# Sidechain choices in a minibinder against a DUF2509 protein

The target is a DUF2509 domain-containing protein from Enterobacterales, possibly just one domain of it. The site runs along a helical stretch and takes in a nearby loop.

Target sequence: MVLMLLLLGSLTLHASRTQLALGMVLVADEQQHHKDFWQAQAALQWGLTQSWPAVVGWQCQTWAPQQWRSCLLRMEEGNAVLSGQGEGRELRLWQWVSPQGQTVQPQRHGWLDFCPLGKPENCQPQTESAGL

Starting 93-residue binder: DRRRRRRRRIIRRIIRRIIKIIVIINIILETYLQIKQFNKLLRILSSLPPPPPPTPASRRLHRRVERLKRRLLRRLLRQIAPNILIIIIIIIA

Computed backbone of the complex, before any changes:
């Protein structure tokens, strides 16, 4: 009886410490995901205020104080998509835009949290390294 | 004497009861600390800043947090189930 109670107590204490550590990792991951999301959305909003040369293809701008990155893809069909991304983070947010000279206007219902292009390889800007 | 043996038996029963109660109180306290830690994690998740418009972004982040809350709750229930079983065993014995 006493040995069984001591063994069960030891196992529950060990399990409790392990579960706390795992729970804290999961919560920290979610906090980081929220940070990445806010940075990507901020980068996207910043990119909407920038001037973009009327050149077909990918163009990227970086806001130096926070290192937010915004990339515009102008397509030959005349449509364009803008992406926003935090410094060194993989999360990207996307917005369909209507180009008007060197400015862009966001399209209604054009916000996406995934790349809208058909092929995943087309979702990486040309100005990024091809060293993958 | 016969009277002394009876008093010793009664005292032993009382001592066993007191030890039993102390063990149950310790298990309840450990379970309470586990629930308190869980509530702390939930409070952190509930304090995350609200997602910005538009509506699809808000919904997806909300769903992510709700899934994580359910995962943490399932982990808590797996943690406390042995404690409840141990208490039942001690009460029966």
């Amino acid at each position: 009886m006493v040995l069984m109670l001591l063994l069960l107590g030891s196992l529950t204490l060990h399990a409790s410490r392990t579960q706390l550590a795992l729970g804290m990792v999961l919560v920290a991951d979610e906090q980081q995901h929220h940070k990445d999301f806010w940075q990507a959305q901020a980068a996207l909003q910043w990119g909407l205020t920038q001037s973009w040369p009327a050149v077909v293809g990918w163009q990227c701008q970086t806001w130096a104080p926070q290192q937010w990155r915004s990339c515009l893809l102008r397509m030959e069909e005349g449509n364009a998509v803008l992406s926003g991304q935090g410094e060194g983070r993989e999360l990207r947010l996307w917005q369909w835009v209507s180009p008007q000279g060197q400015t862009v206007q966001p399209q209604r219902h054009g916000w996406l949290d995934f790349c809208p292009l058909g092929k995943p390889e087309n979702c990486q800007p040309q100005t990024e390294s091809a060293g993958l | 004497d016969r009277r002394r043996r009876r008093r010793r038996r009664i005292i032993r029963r009382i001592i066993r009861r007191i030890i039993k109660i102390i063990v149950i109180i310790n298990i309840i306290l450990e379970t309470y600390l586990q629930i308190k830690q869980f509530n702390k994690l939930l409070r952190i998740l509930s304090s995350l800043p609200p997602p910005p418009p538009p509506t699809p972004a808000s919904r997806r982040l909300h769903r992510r947090v709700e899934r994580l809350k359910r995962r943490l709750l399932r982990r808590l229930l797996r943690q406390i189930a042995p404690n409840i079983l141990i208490i039942i065993i001690i009460i029966i014995a």

Every structure and outcome here comes from computation, and no affinity has been measured. Each mutant is built from the running best, initially the starting binder, and compared with it.

## 1. Gln34Leu and Ala57Pro

Q: Binder Gln34, in helix 1, grazes target Ser16, while Ala57, in helix 2, rests on target Phe37 and Trp111. How is predicted binding affected by Gln34Leu with Ala57Pro?

A: Negatively, so the pair is dropped. The mutant cannot be placed reliably, and the old contacts do not explain why.

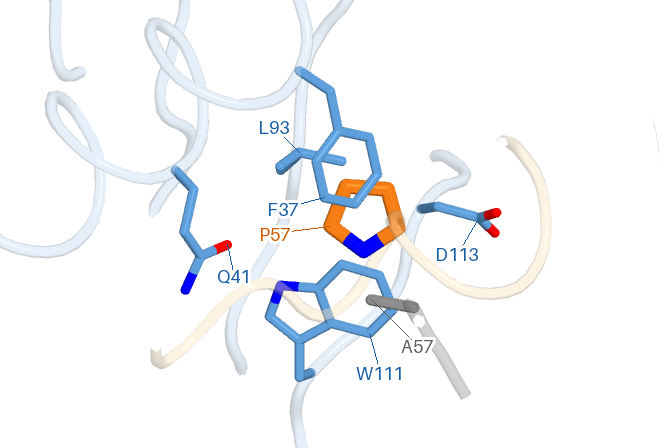
Ala57Pro is overlaid on the earlier pose, with the old side chain gray, the new one orange, and target residues, including Phe37 and Trp111, blue. Each close-up shows one of several predicted models, with close polar atoms joined by dashes; the discussion ignores those that don't recur across predictions.

## 2. Gln34Trp and Pro51Ala

Q: Binder Gln34 skims target Ser16, and Pro51, in the binder's loop, brushes target Trp38. Is Gln34Trp with Pro51Ala expected to enhance or reduce affinity?

A: It is expected to reduce it, and neither substitution stays. The pose is uncertain. Tryptophan may be too bulky, or losing proline may loosen the loop.

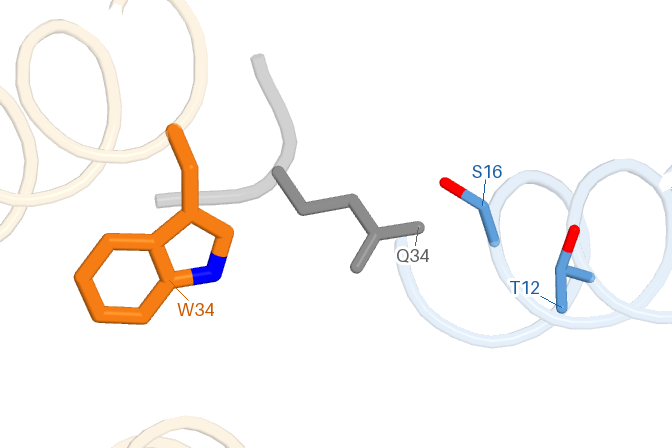
Gln34Trp is overlaid on the earlier pose near target Thr12 and Ser16.

## 3. Leu48Thr and Arg75Tyr

Q: Binder loop residue Leu48 lies against target Gln31 and His34; Arg75, in helix 2, hydrogen-bonds to target Gln19. How would you describe the predicted impact of Leu48Thr with Arg75Tyr on binding?

A: Negative, most likely, so the running best stands. No dependable pose emerges. Threonine may cover less surface, or rigid tyrosine may miss arginine's hydrogen bond.

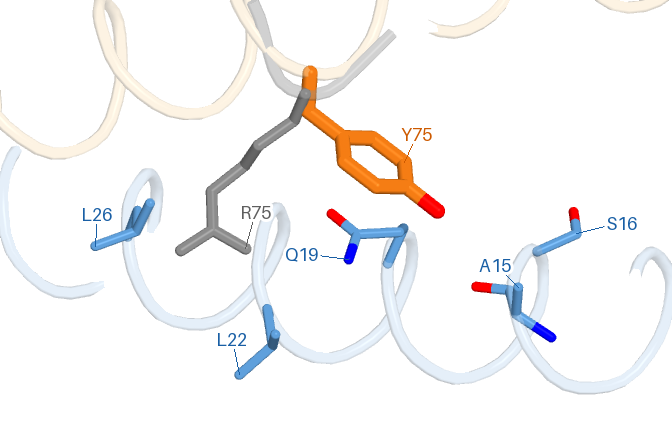
Arg75Tyr is overlaid on the earlier pose near target Gln19 and Leu22.

## 4. Glu30Gln and Val65Thr

Q: Binder Glu30, in helix 1, hydrogen-bonds to target Thr12; Val65, in helix 2, touches the target's own Glu30. Estimate whether Glu30Gln with Val65Thr improves, impairs or maintains binding.

A: It likely improves predicted binding, and both substitutions carry forward. Binder Gln30 lies against target Thr12 and bonds to its backbone, while Thr65 hydrogen-bonds to target Glu30 and His34. A hydroxyl on a valine-sized side chain plausibly suits these polar neighbors, though either substitution could be responsible.

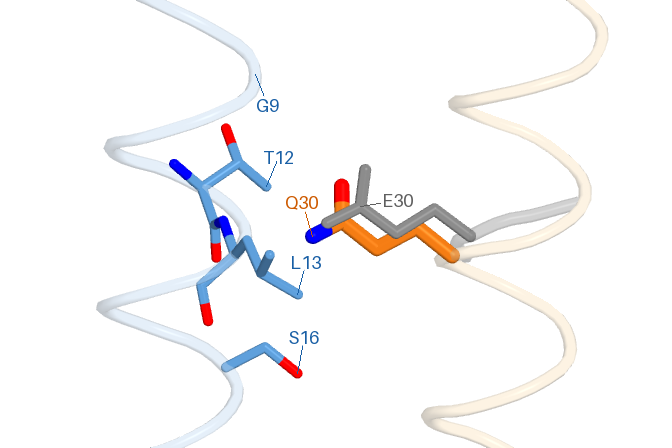
Glu30Gln appears beside target Thr12 and Leu13.

## 5. Ala57Ile and Arg64Glu

Q: Binder Ala57 touches target Phe37, Trp111 and Asp113. Arg64, also in helix 2, forms salt bridges with target Asp29 and Glu30 and hydrogen-bonds to target His33. How is predicted binding affected by Ala57Ile with Arg64Glu?

A: Very negatively, and the pair is discarded. The pose is unresolved, but glutamate probably repels the target's acids, and isoleucine may crowd the aromatic patch.

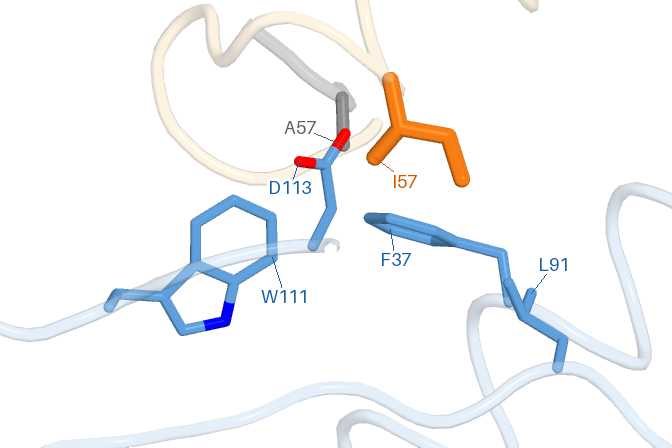
Ala57Ile appears with target Phe37, Trp111 and Asp113.

## 6. Ser58Trp and Leu61His

Q: In binder helix 2, Ser58 grazes target Phe37, and Leu61 nestles against target His33, His34 and Phe37. Is Ser58Trp with Leu61His expected to enhance or reduce affinity?

A: It is expected to reduce it sharply, so neither is kept. There is no trustworthy placement. Polar histidine may fit those rings less well than leucine, or tryptophan may lack room.

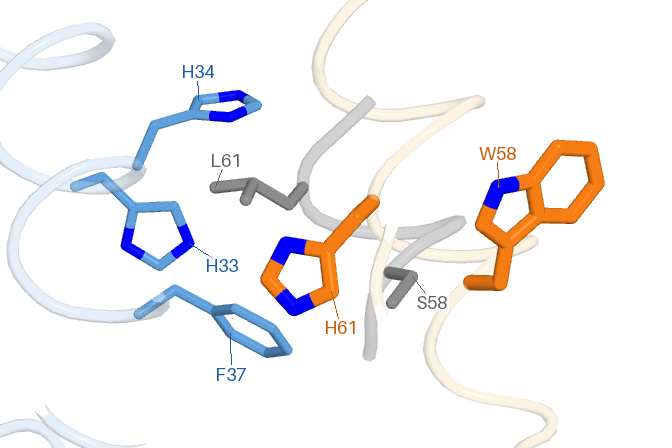
Leu61His and Ser58Trp appear with target His33, His34 and Phe37.

## 7. Arg64Tyr and Gln79Ile

Q: Binder Arg64 pairs with target Asp29 and Glu30; Gln79, farther along helix 2, hydrogen-bonds to target Gln19. How would you describe the predicted impact of Arg64Tyr with Gln79Ile on binding?

A: Strongly negative, most likely, and the running best holds. The mutant has no reliable pose. Tyrosine lacks the positive charge and isoleucine the hydrogen-bonding amide, and either loss could matter.

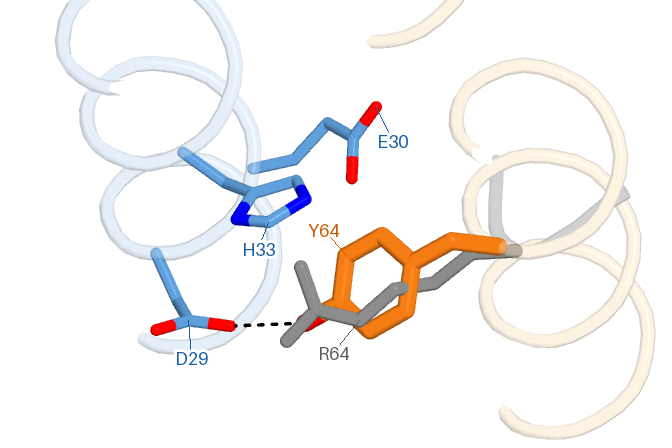
Arg64Tyr is shown with target Asp29, Glu30 and His33.

## 8. Pro52Leu and Ala57Pro

Q: Binder loop residue Pro52 leans on target Trp38, and Ala57 on target Phe37, Trp111 and Asp113. Estimate whether Pro52Leu with Ala57Pro improves, impairs or maintains binding.

A: It likely improves predicted binding, and both are adopted. Binder Leu52 only brushes target Trp38, while Pro57 keeps alanine's partners and adds target Leu112. Binder Ile19 also reaches target Met1. Proline suits the start of a helix and may fill this patch better. However, mutant 1 also carries Ala57Pro, so the accompanying substitution or the background appears to matter.

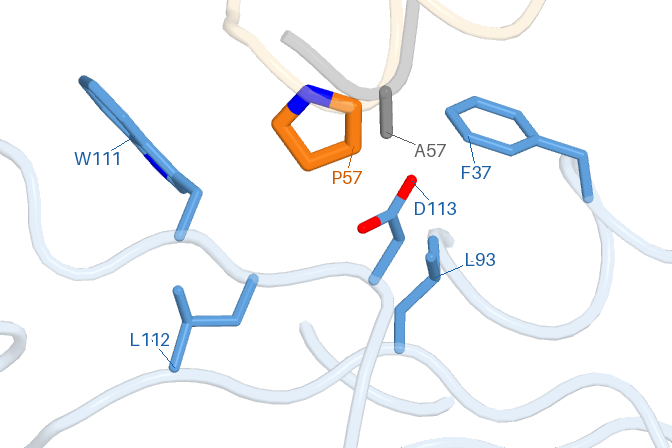
Ala57Pro is shown with target Phe37, Trp111, Leu112 and Asp113.

## 9. Pro49Gly and Thr65Tyr

Q: Binder loop residue Pro49 skims target His34 and Trp38; Thr65 hydrogen-bonds to target Glu30 and His34. How is predicted binding affected by Pro49Gly with Thr65Tyr?

A: Very negatively, so both are left behind. No convincing pose results. Tyrosine probably overfills threonine's space, and glycine may slacken the loop.

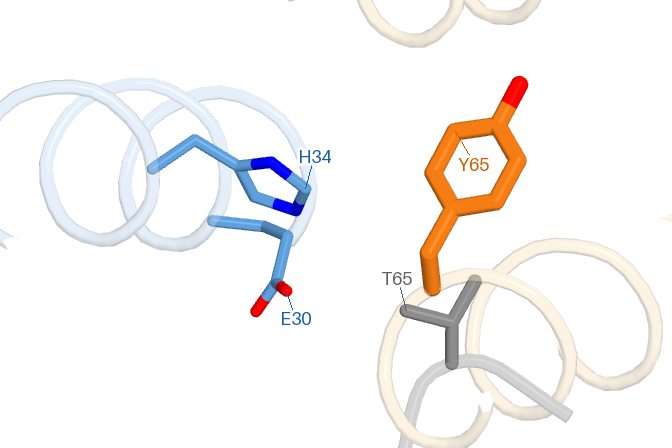
Thr65Tyr appears beside target Glu30 and His34.

## 10. Arg8Glu and Lys20Ala

Q: Arg8 and Lys20, in binder helix 1, make no lasting target contact. Is Arg8Glu with Lys20Ala expected to enhance or reduce affinity?

A: It is expected to do neither, and the running best is unchanged. The replacements also lack steady partners, which may be why even a charge reversal is tolerated.

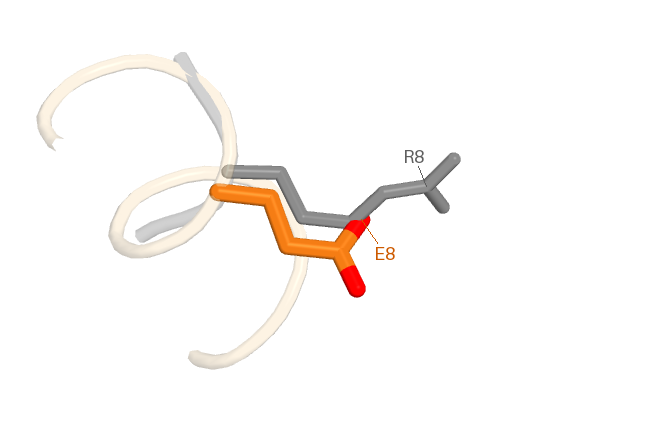
Arg8Glu is shown with the old binder laid onto the new pose and no target residue nearby.

## 11. Arg16Thr and Thr55Gly

Q: Binder Arg16, in helix 1, has no steady target partner; loop residue Thr55 rests on target Trp111. How would you describe the predicted impact of Arg16Thr with Thr55Gly on binding?

A: Positive, most likely, and both carry forward. Binder Gly55 hardly meets target Trp111, but binder Ser58 now lies against that ring. Glycine's flexibility may let the start of helix 2 settle, although Arg16Thr could contribute too.

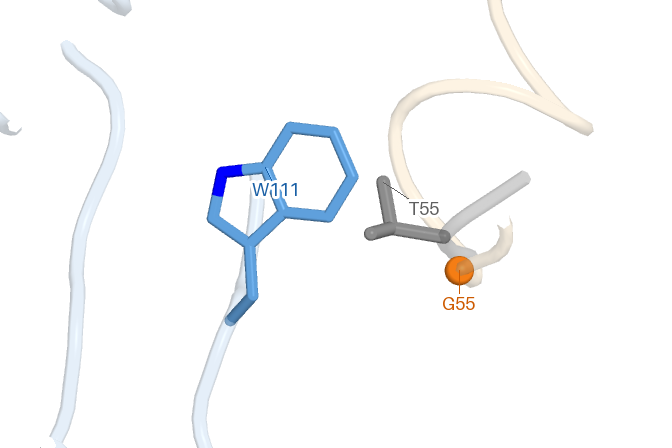
Thr55Gly appears beside target Trp111.

## 12. Ser58Asn and Thr65Phe

Q: Binder Ser58 touches target Trp111, and Thr65 bonds to target Glu30 and His34. Estimate whether Ser58Asn with Thr65Phe improves, impairs or maintains binding.

A: It likely impairs predicted binding severely and is set aside. Placement is unreliable. As in mutant 9, a large ring replaces threonine, suggesting a need for a small polar residue, though neither mutant isolates that change.

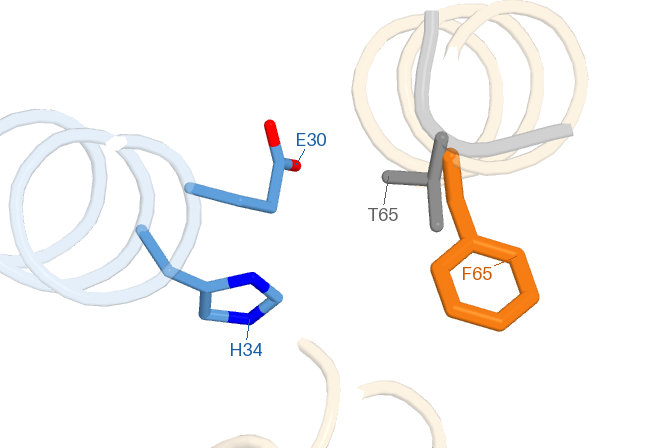
Thr65Phe appears beside target Glu30 and His34.

## 13. Pro57Lys and Arg75His

Q: Binder Pro57 sits against target Phe37 and the target's Trp111 loop; Arg75 bonds to target Gln19 and touches target Leu22. How is predicted binding affected by Pro57Lys with Arg75His?

A: Very negatively, and neither stays. The pose is again uncertain. Long, charged lysine may fit the aromatic patch poorly, and histidine may lack arginine's reach.

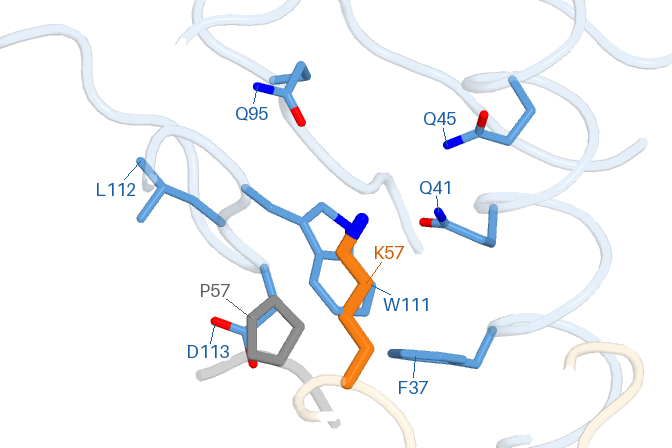
Pro57Lys is overlaid on the earlier pose near target Phe37, Trp111 and Asp113.

## 14. Leu45Phe

Q: Leu45, in binder helix 1, contacts target Val27 and Glu30. Is Leu45Phe expected to enhance or reduce affinity?

A: It is expected to reduce it greatly, so leucine stays. Phenylalanine keeps the same partners, but binder Arg71 loses contact with target Leu26. The larger ring may wedge helix 2 away, though the contacts hardly explain so large a drop.

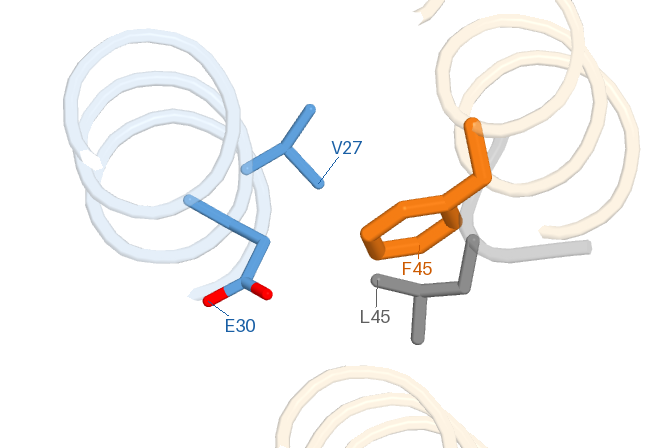
Leu45Phe is shown with target Val27 and Glu30.

## 15. Asn83His

Q: Asn83, in binder helix 2, has no persistent target contact. How would you describe the predicted impact of Asn83His on binding?

A: Negligible, most likely, and asparagine remains. Histidine finds no steady partner either, so presumably little changes at the interface.

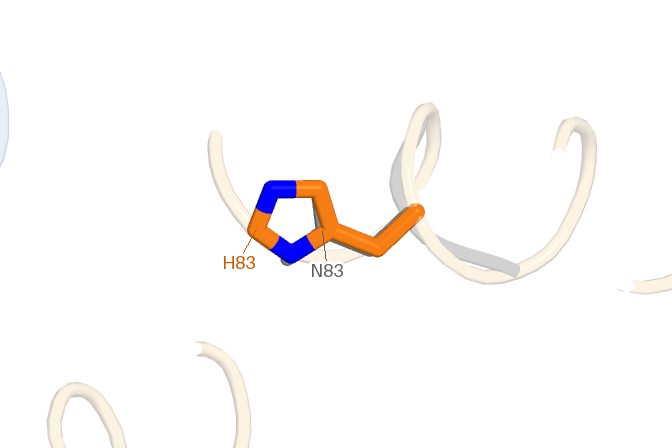
Asn83His is shown with no target residue close enough to draw.

## 16. Gln34Leu

Q: Binder Gln34 now has no steady target contact. Estimate whether Gln34Leu improves, impairs or maintains binding.

A: It likely improves predicted binding and is kept. Binder Leu34 settles against target Ser16 and Leu20, plausibly extending the nonpolar face of helix 1. Along that helix, Ile19 gains target Val2, Ile27 gains target Thr12, and Gln30 bonds to the backbone of target Leu13. Binder Gln79, however, loses its hydrogen bond to target Gln19. Tested alone in this background, the substitution shows a benefit not seen in mutant 1.

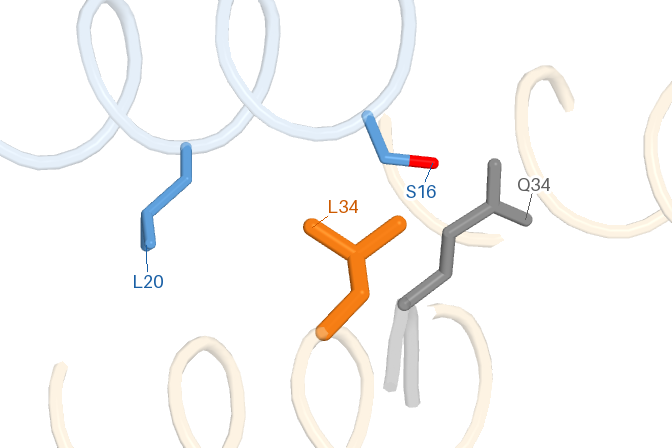
Gln34Leu appears beside target Ser16 and Leu20.

## What the target asks of a binder

Mutant 16 is the overall best, with predicted binding far better than at the start. It carries Arg16Thr, Glu30Gln, Gln34Leu, Pro52Leu, Thr55Gly, Ala57Pro and Val65Thr.

Final sequence: DRRRRRRRRIIRRIITRIIKIIVIINIILQTYLLIKQFNKLLRILSSLPPPLPPGPPSRRLHRRTERLKRRLLRRLLRQIAPNILIIIIIIIA

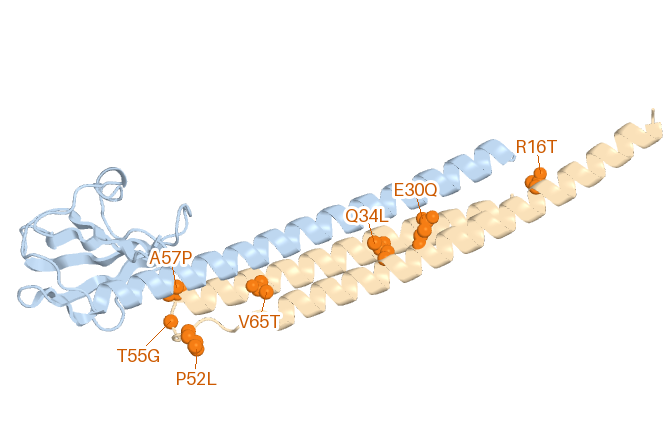
The final complex shows the target in pale blue, the binder in pale orange, and side chains that differ from the start as orange spheres.

The predictions favor a largely aliphatic face on binder helix 1. Leu34, Leu41, Ile44 and Leu45 follow the target helix from Ser16 to Gln31, while binder Gln30 supplies a hydrogen bond to the target backbone. Against target Phe37 and Trp111, they favor compact binder residues, Pro57 and Ser58, preceded by flexible Gly55 and followed by nonpolar Leu61.

Farther along helix 2, the favored binder matches polar partners: positive Arg64 for target Glu30, small hydroxyl-bearing Thr65 for target Glu30 and His34, and long Arg75 for target Gln19.

The predictions disfavor phenylalanine at binder position 45. More tentatively, because those substitutions come in pairs, they argue against aromatic rings at 65, larger side chains than proline at 57 or serine at 58, histidine at 61, and replacing Arg64 or Arg75.